# Side-chain swaps in a minibinder against TpbB

The target is the GGDEF domain of the diguanylate cyclase TpbB from Pseudomonas aeruginosa.

Target sequence: EQLAVLFIDSDRFKEINDRLGHAAGDTVLVNIAMRIRGQLRESDLVARLGGDEFAVLLAPLASGADALRIADNIIASMQAPIRLSDGSTVSTSLTIGIALYPEHADTPAALLHDADMAMYIAKRQARGSRRLAELND

Starting binder, the first baseline: GSILEAKADILLLLYERFYEFLAVDLGDPDAARRFRDRYGGDYDELRAARNAFEDALADGDASDDEKERLRRRASRAADRLQRGLVEAFFHDQ

Folding the sequences together gives this model.
């Protein structure tokens, strides 16, 4: 029995705000949150951490493979463009870092750090993808 | 560490991260205060329930009935804070 933390960042959020304004940015954030929640079970949590960052808590979790599948489903959900209030559309992608308890860390603070580092690395190397935390960090 | 204990600790940390987002990143102390006023009791209860459960697990004399009662308290507190965090996120949009 496991749990997983996913840290999720939108790849183009500042560009959307700068180009289309904060109202459009807010619509994008709400859309992202709803798409993430649509891939989750009732027992799971999505929470906003900051501007364009989200955390997902998957509990209970049967295996790490389930966490990867859910992350892939969240990423795939972003293939559909987001419709804005004026009828126009915008596209963005999500980058996800994943850490598994107890596999990657034995404390919650370490687990959150590991998910954050995995997300940071993915943002530098392969935006729009998910990355599992490394052992022995 | 049980899965419930890990979940409780994560929920407490997520509450703290969102409070910091409101207070520091947005720089909106009124929003941060309203968030704490509305959901801080749930945070305090989960922290207290988590601590009581952990103490009982460490205590060789605690009965199985007492451990289960404290587990249920912590589980209910975790569910309550979780719902509050979801509510706060969607209502702030």
């Amino acid at each position: 029995e496991q749990l997983a933390v996913l840290f999720i960042d939108s790849d183009r959020f500042k560009e959307i705000n700068d180009r289309l304004g904060h109202a459009a940015g807010d619509t994008v954030l709400v859309n992202i949150a709803m798409r993430i929640r649509g891939q989750l079970r009732e027992s799971d949590l999505v929470a906003r951490l900051g501007g364009d960052e989200f955390a997902v808590l998957l509990a209970p979790l049967a295996s790490g493979a389930d966490a990867l599948r859910i992350a892939d489903n969240i990423i795939a959900s972003m293939q559909a463009p987001i419709r804005l209030s004026d009828g126009s559309t915008v596209s963005t992608s999500l980058t996800i870092g994943i850490a598994l308890y107890p596999e990657h860390a034995d404390t919650p603070a370490a687990l959150l750090h590991d998910a954050d580092m995995a997300m940071y690395i993915a943002k530098r190397q392969a935006r729009g993808s998910r990355r599992l935390a490394e052992l022995n960090d | 560490g049980s899965i419930l204990e890990a979940k409780a600790d994560i929920l407490l940390l997520l509450y703290e991260r969102f409070y910091e987002f409101l207070a520091v990143d947005l720089g909106d102390p009124d929003a941060a205060r309203r968030f704490r006023d509305r959901y801080g009791g749930d945070y305090d209860e989960l922290r207290a329930a988590r601590n009581a459960f952990e103490d009982a697990l460490a205590d060789g004399d605690a009965s199985d009935d007492e451990k289960e009662r404290l587990r249920r308290r912590a589980s209910r507190a975790a569910d309550r804070l979780q719902r509050g965090l979801v509510e706060a996120f969607f209502h702030d949009q």

All structures and outcomes here are computed predictions, not measurements.

## Mutant 1

Should Ile3Ala, Ile10Trp and Phe18Tyr be made in helix 1, recognition of the target is predicted to deteriorate. In the baseline, Ile3 meets target Tyr101, Ile10 lies against target Val5, Leu57 and Pro108, and Phe18 rests on target Arg48. The mutant cannot be placed reliably, so the cause stays open.

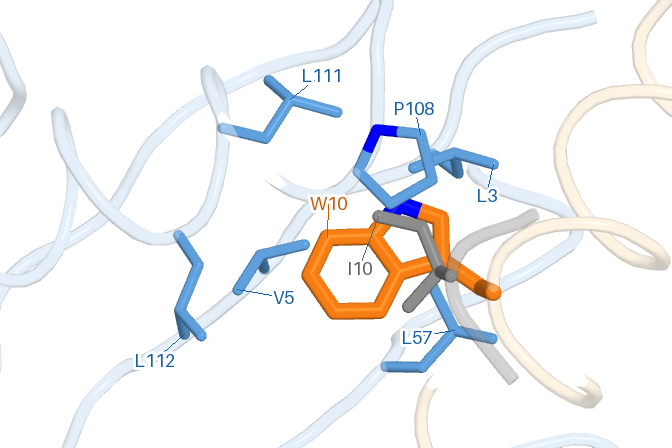
Ile10Trp, with the old side chain gray, the new one orange, and target residues including Val5, Leu57 and Pro108 blue. In every panel, a dashed line is a polar contact in that particular model; the text goes by what most predictions agree on, which may be fewer bonds.

## Mutant 2

Introducing Ile10Leu, Leu13Phe and Gln93Glu is expected to lower binding. Binder Ile10 and Leu13 share a hydrophobic patch around target Pro108, while the terminal Gln93 only grazes the target. The helix swaps keep nonpolar character but alter shape; no dependable model shows whether that matters.

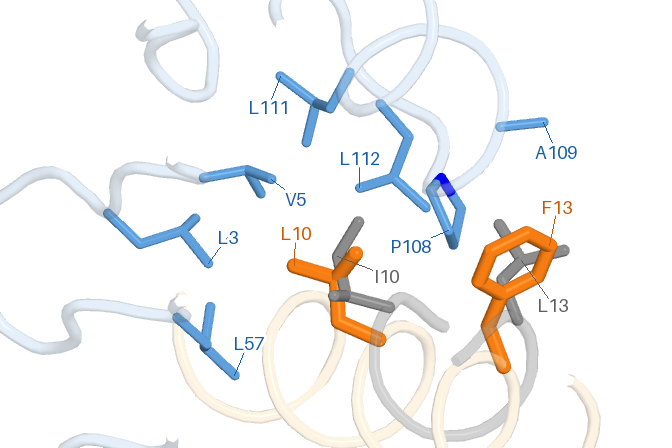
Ile10Leu and Leu13Phe near target Leu57, Pro108 and Leu112.

## Mutant 3

With Leu11Gln, Phe21Tyr, Gln82Leu and Gln93Arg, the binder likely ranks alongside the baseline. Tyr21, with its added hydroxyl, hydrogen-bonds to target Arg48 and the Gly51 backbone, but Gln11 loosens leucine's contact with target Leu57. Gains and losses may cancel.

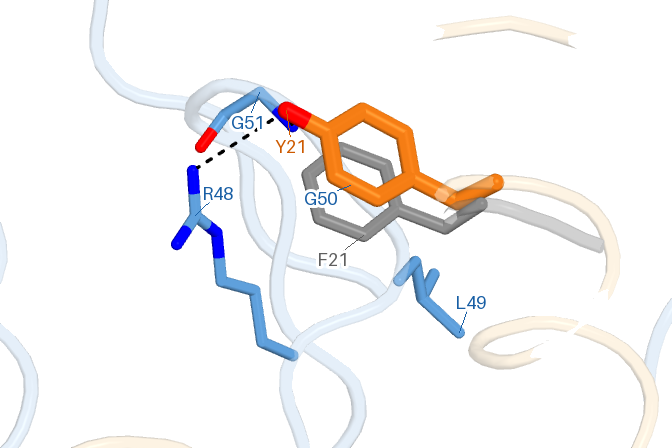
Phe21Tyr beside target Arg48, Gly50 and Gly51.

## Mutant 4

Should Leu13Phe and Arg17Lys be made, predicted recognition continues essentially unaltered. In helix 1, Phe13 keeps target Leu112 but gives up Pro108, and Lys17 leans on target Leu49 as arginine does. Both swaps conserve chemical character, which may explain the tolerance.

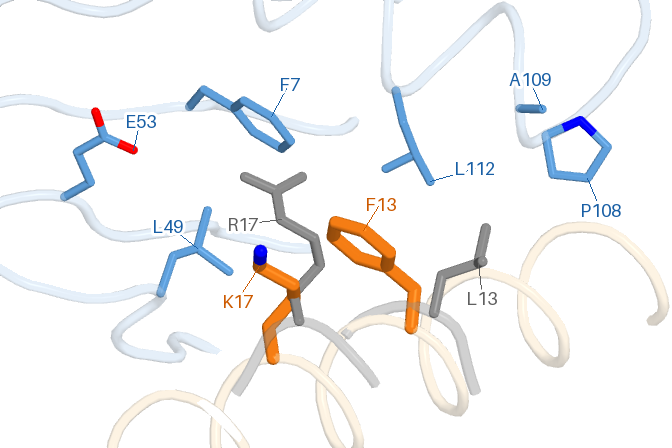
Leu13Phe and Arg17Lys with target Leu49, Pro108 and Leu112.

## Mutant 5

Introducing Ile3His, Leu13Phe and Phe89Arg lowers predicted binding. Baseline Phe89, in helix 3, sits among target Ala33, Arg48 and Phe54. A positive charge plausibly suits this site poorly, but the mutant's placement is uncertain and the other swaps may contribute.

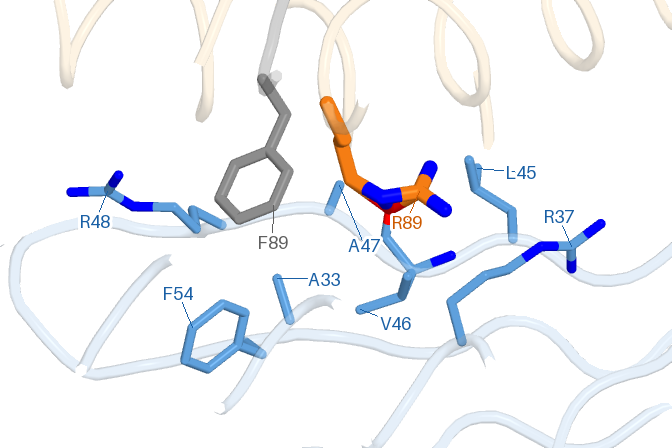
Phe89Arg among target Ala33, Arg48 and Phe54.

## Mutant 6

With Ile10Tyr, Leu11Trp and Arg17Gly, the binder likely falls below the baseline. Rings replace two aliphatic side chains that meet target Leu57, and glycine removes the side chain lying on target Leu49. Glycine may also destabilize helix 1, though no trustworthy complex emerges to inspect.

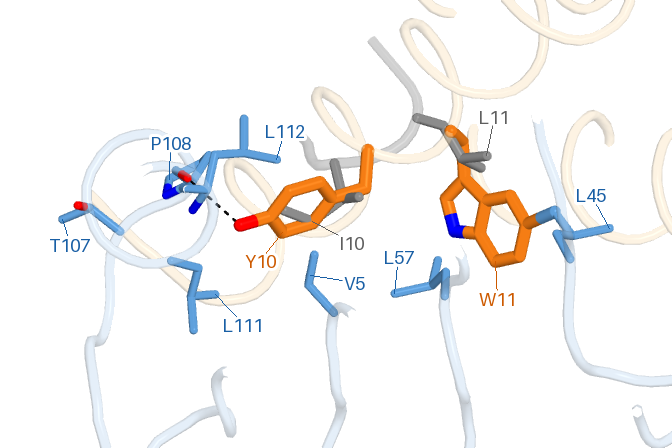
Ile10Tyr and Leu11Trp near target Val5, Leu45 and Leu57.

## Mutant 7

Should Asp9Ser and Val86Trp be made, predicted recognition improves greatly. Ser9 touches target Pro108 just as aspartate does. In helix 3, Val86 hardly reaches the target, whereas Trp86 spreads across target Ala33, Met34, Arg37 and Val46. Covering this surface is a plausible source of the gain, although neither swap is tested alone. Both enter the baseline.

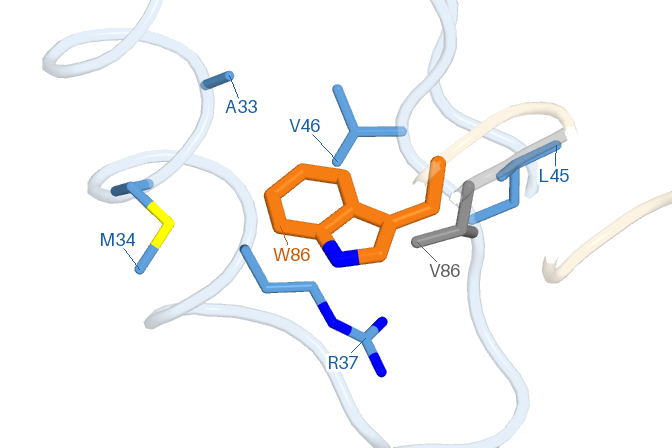
Val86Trp with target Ala33, Met34, Arg37 and Val46.

## Mutant 8

Introducing Ser2Ile and Leu14Ala leaves predicted binding about the same. Unlike serine, Ile2 engages target Leu3, Tyr101 and Pro108. Further along helix 1, Ala14 loses leucine's contact with target Ala55. The binder shifts, apparently trading one nonpolar contact for another, and the baseline stays.

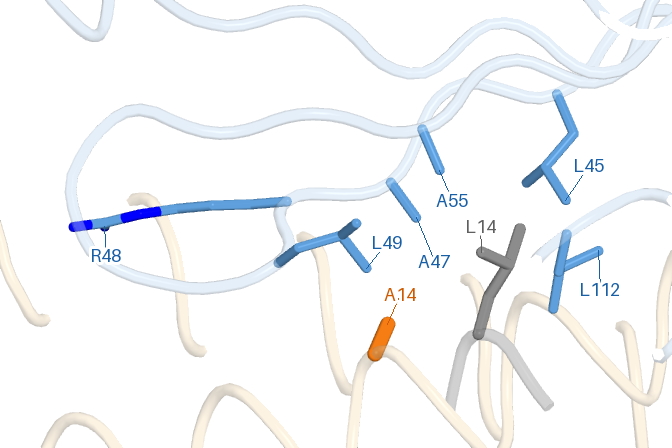
Leu14Ala near target Ala47, Leu49 and Ala55.

## Mutant 9

With Gly1Glu, Ala6Tyr, Ile10Phe and Phe21Thr, the binder likely ranks far below the baseline. Glu1 finds no lasting partner, while Tyr6 and Phe10 both press against target Pro108. Thr21 exchanges ring contact with target Gly50 and Gly51 for a hydrogen bond to the Leu49 backbone. Two neighboring rings might crowd helix 1, but the contacts do not clearly explain so large a loss.

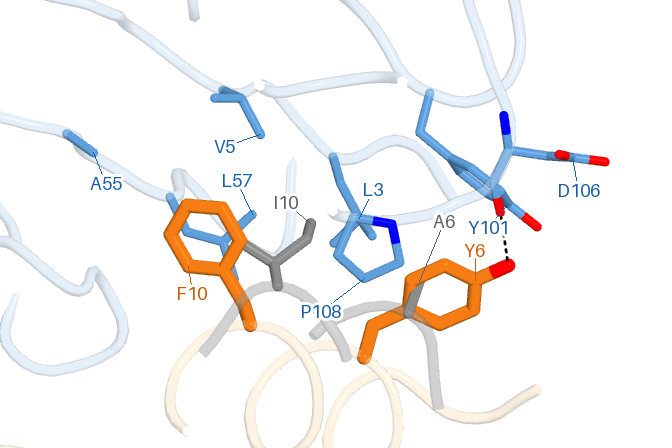
Ile10Phe and Ala6Tyr with target Leu57, Tyr101 and Pro108.

## Mutant 10

Should Ser2Ile, Leu14Ala, Phe89Met and Asp92Pro be made, predicted recognition improves slightly. The binder shifts again, with Ile2 on target Leu3, Tyr101 and Pro108. Flexible Met89 retains target Ala33, Arg48 and Phe54, and Pro92, in the terminal loop, has no stable partner. The first two swaps are neutral in mutant 8, so the gain presumably needs one or both of the others. All four carry forward.

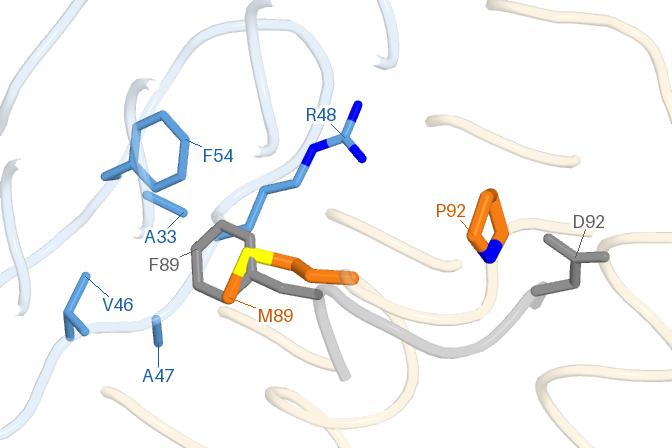
Phe89Met and Asp92Pro, with target Ala33, Arg48 and Phe54.

## Mutant 11

Introducing Ser9Glu, Phe18Gln, Gln82Glu and Met89Ala is expected to leave binding intact. Gln18 replaces ring contact on target Arg48 with a hydrogen bond to the Gly50 backbone. Glu9 reaches further over target Pro108 and Leu112, and Glu82 keeps target Leu45. The additions may offset Ala89's loss of target Ala33 and Phe54.

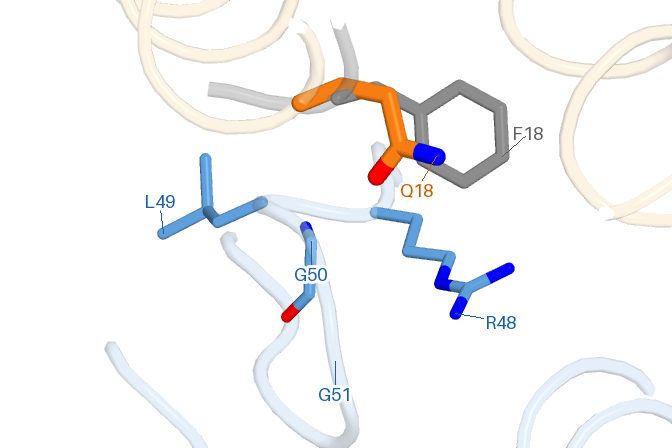
Phe18Gln beside target Arg48 and Gly50.

## Mutant 12

With Lys7Met, Ala14Tyr, Arg17Trp and Gln82Lys, the binder likely drops far below the baseline. Each new side chain adds contacts, but Trp17 cannot keep arginine's salt bridge to target Glu53, and binder Ile10 leaves target Val5 and Leu57. The bulky rings may lever helix 1 off its hydrophobic seat.

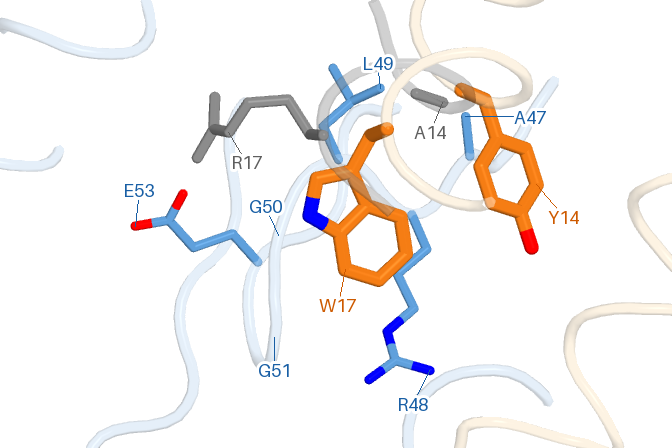
Arg17Trp and Ala14Tyr near target Arg48, Leu49 and Glu53.

## Mutant 13

Should Phe18Gln, Phe21Glu and Trp86Asp be made, recognition is predicted to improve. Aromatic packing gives way to polar pairing: Gln18 hydrogen-bonds to the backbone of target Arg48, Glu21 forms a salt bridge with that arginine, and Asp86 forms another with target Arg37. Matching these positive charges plausibly outweighs the lost ring contacts, though no swap is isolated. All three join the baseline.

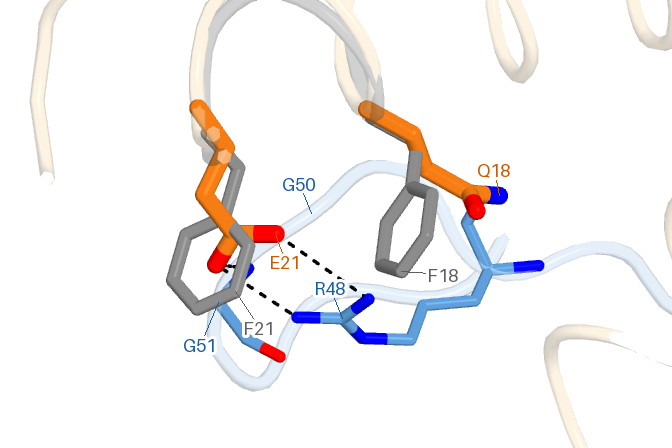
Phe21Glu and Phe18Gln with target Arg48, Gly50 and Gly51.

## Mutant 14

Introducing Glu5Leu, Ser9Asp, Val24Thr and Leu81Met leaves computed binding much as it is. Leu5 only skims target Pro108, as glutamate does, and Asp9 settles against it. Binder positions 24 and 81 remain off the interface, so these swaps are probably too peripheral to matter.

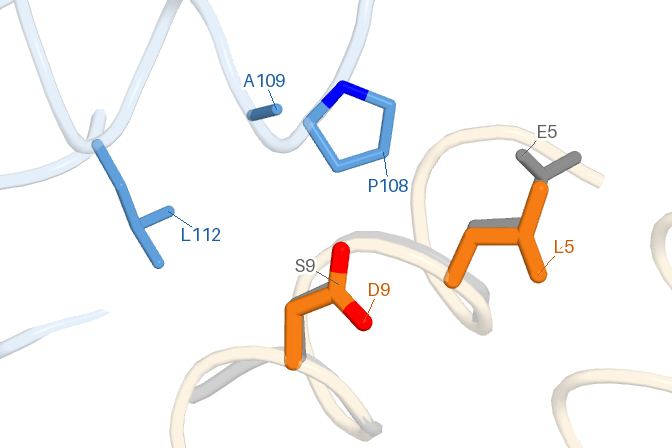
Ser9Asp and Glu5Leu near target Pro108, Ala109 and Leu112.

## Mutant 15

With Ile10Tyr and Gln18Trp, the binder likely ranks level with the baseline. Tyr10 fits the hydrophobic patch and hydrogen-bonds to the backbone of target Pro108. Trp18 lies on target Arg48 without glutamine's hydrogen bond, and binder Arg17 loses its salt bridge, perhaps cancelling any benefit.

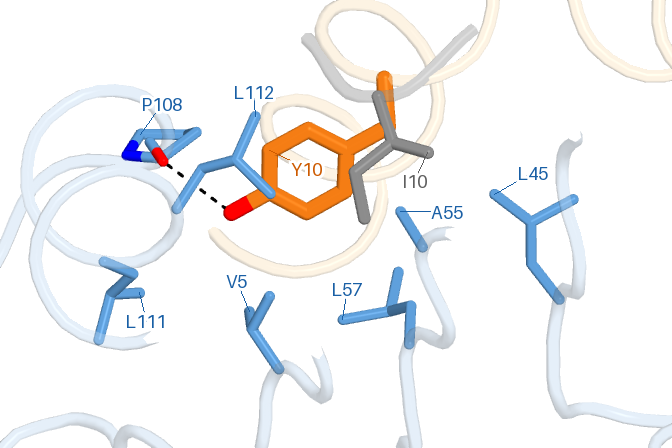
Ile10Tyr among target Val5, Leu57, Pro108 and Leu112.

## Mutant 16

Should Ile3Leu, Gln18Trp and Val24Asp be made, modelled recognition hardly changes. Leu3 keeps target Ala59 and picks up Leu57, which binder Ile10 relinquishes. Trp18 again trades a hydrogen bond for packing, and Asp24 stays clear of the target. The exchanges appear even.

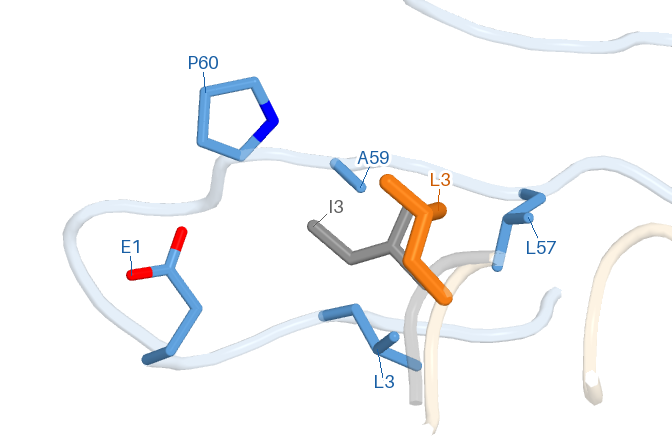
Ile3Leu near target Glu1, Leu57 and Ala59.

## Mutant 17

Introducing Glu5Leu, Ala6Met, Gln82Phe and Phe90Leu is predicted to leave binding intact. Met6 extends well beyond alanine into the patch around target Leu57, and Phe82 keeps target Leu45. Possibly in exchange, binder Ile10 loses target Leu45 and Leu112, while the smaller Leu90 only brushes target Ala33, Met34 and Arg37.

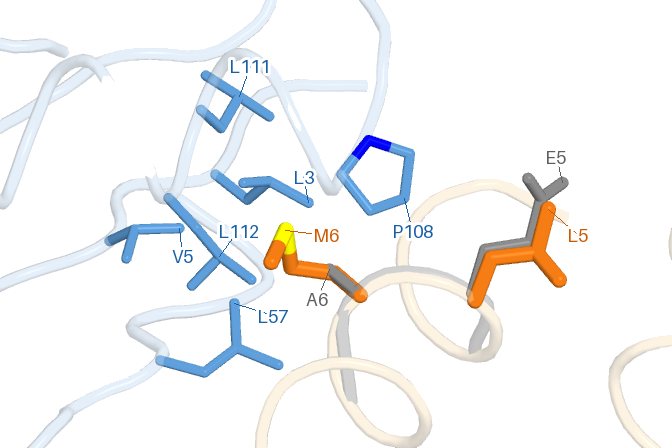
Ala6Met and Glu5Leu with target Val5, Leu57 and Pro108.

## Mutant 18

With Ile2Tyr, Ile3Trp, Leu11Tyr and Leu13Glu, the binder likely ranks below the baseline. Tyr2 loses target Leu3 and Pro108, Trp3 and Tyr11 change partners, and charged Glu13 largely withdraws from target Leu49. Binder Asp86 also loses its salt bridge, suggesting that changes along helix 1 disturb helix 3 too.

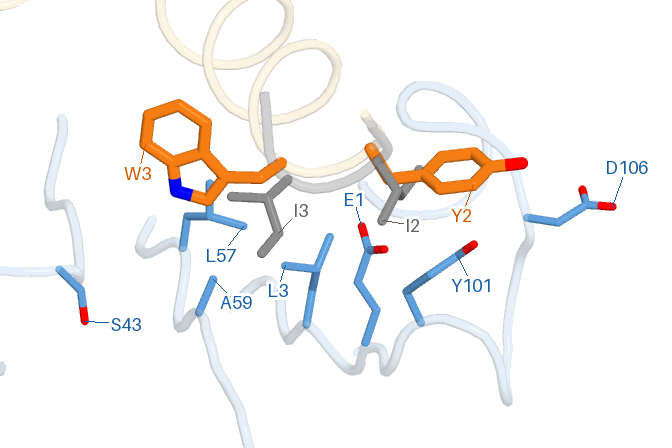
Ile3Trp and Ile2Tyr near target Leu3, Ala59 and Tyr101.

## What the target wants

The best design is mutant 13, predicted to bind far better than the start. It combines Ser2Ile, Asp9Ser, Leu14Ala, Phe18Gln, Phe21Glu, Val86Asp, Phe89Met and Asp92Pro.

Final sequence: GIILEAKASILLLAYERQYEELAVDLGDPDAARRFRDRYGGDYDELRAARNAFEDALADGDASDDEKERLRRRASRAADRLQRGLDEAMFHPQ

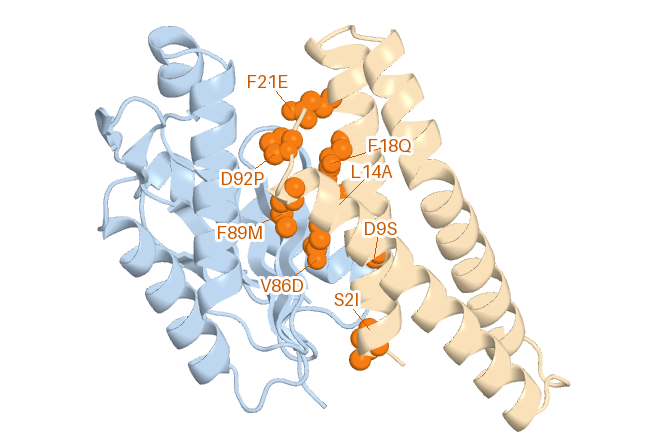
The final complex, with the target pale blue, the binder pale orange and side chains that differ from the start as orange spheres.

Along helix 1, the predictions favor aliphatic side chains at binder positions 2, 3, 10, 11 and 13, facing the surface formed by target Leu3, Leu45, Leu49, Leu57 and Ala59. In helix 3, nonpolar Met89 and Phe90 cover target Ala33, Met34 and Phe54.

Around these contacts, they favor complementary polar groups: binder Arg17 opposite target Glu53, Gln18 and Glu21 at target Arg48, and Asp86 at target Arg37. Tryptophan offers an alternative at binder positions 18 and 86.

Because swaps come in groups, the cautions apply to combinations. The predictions disfavor sets that put several new rings into helix 1, remove the positive charge at binder position 17, or place a charge at the nonpolar positions 13 or 89.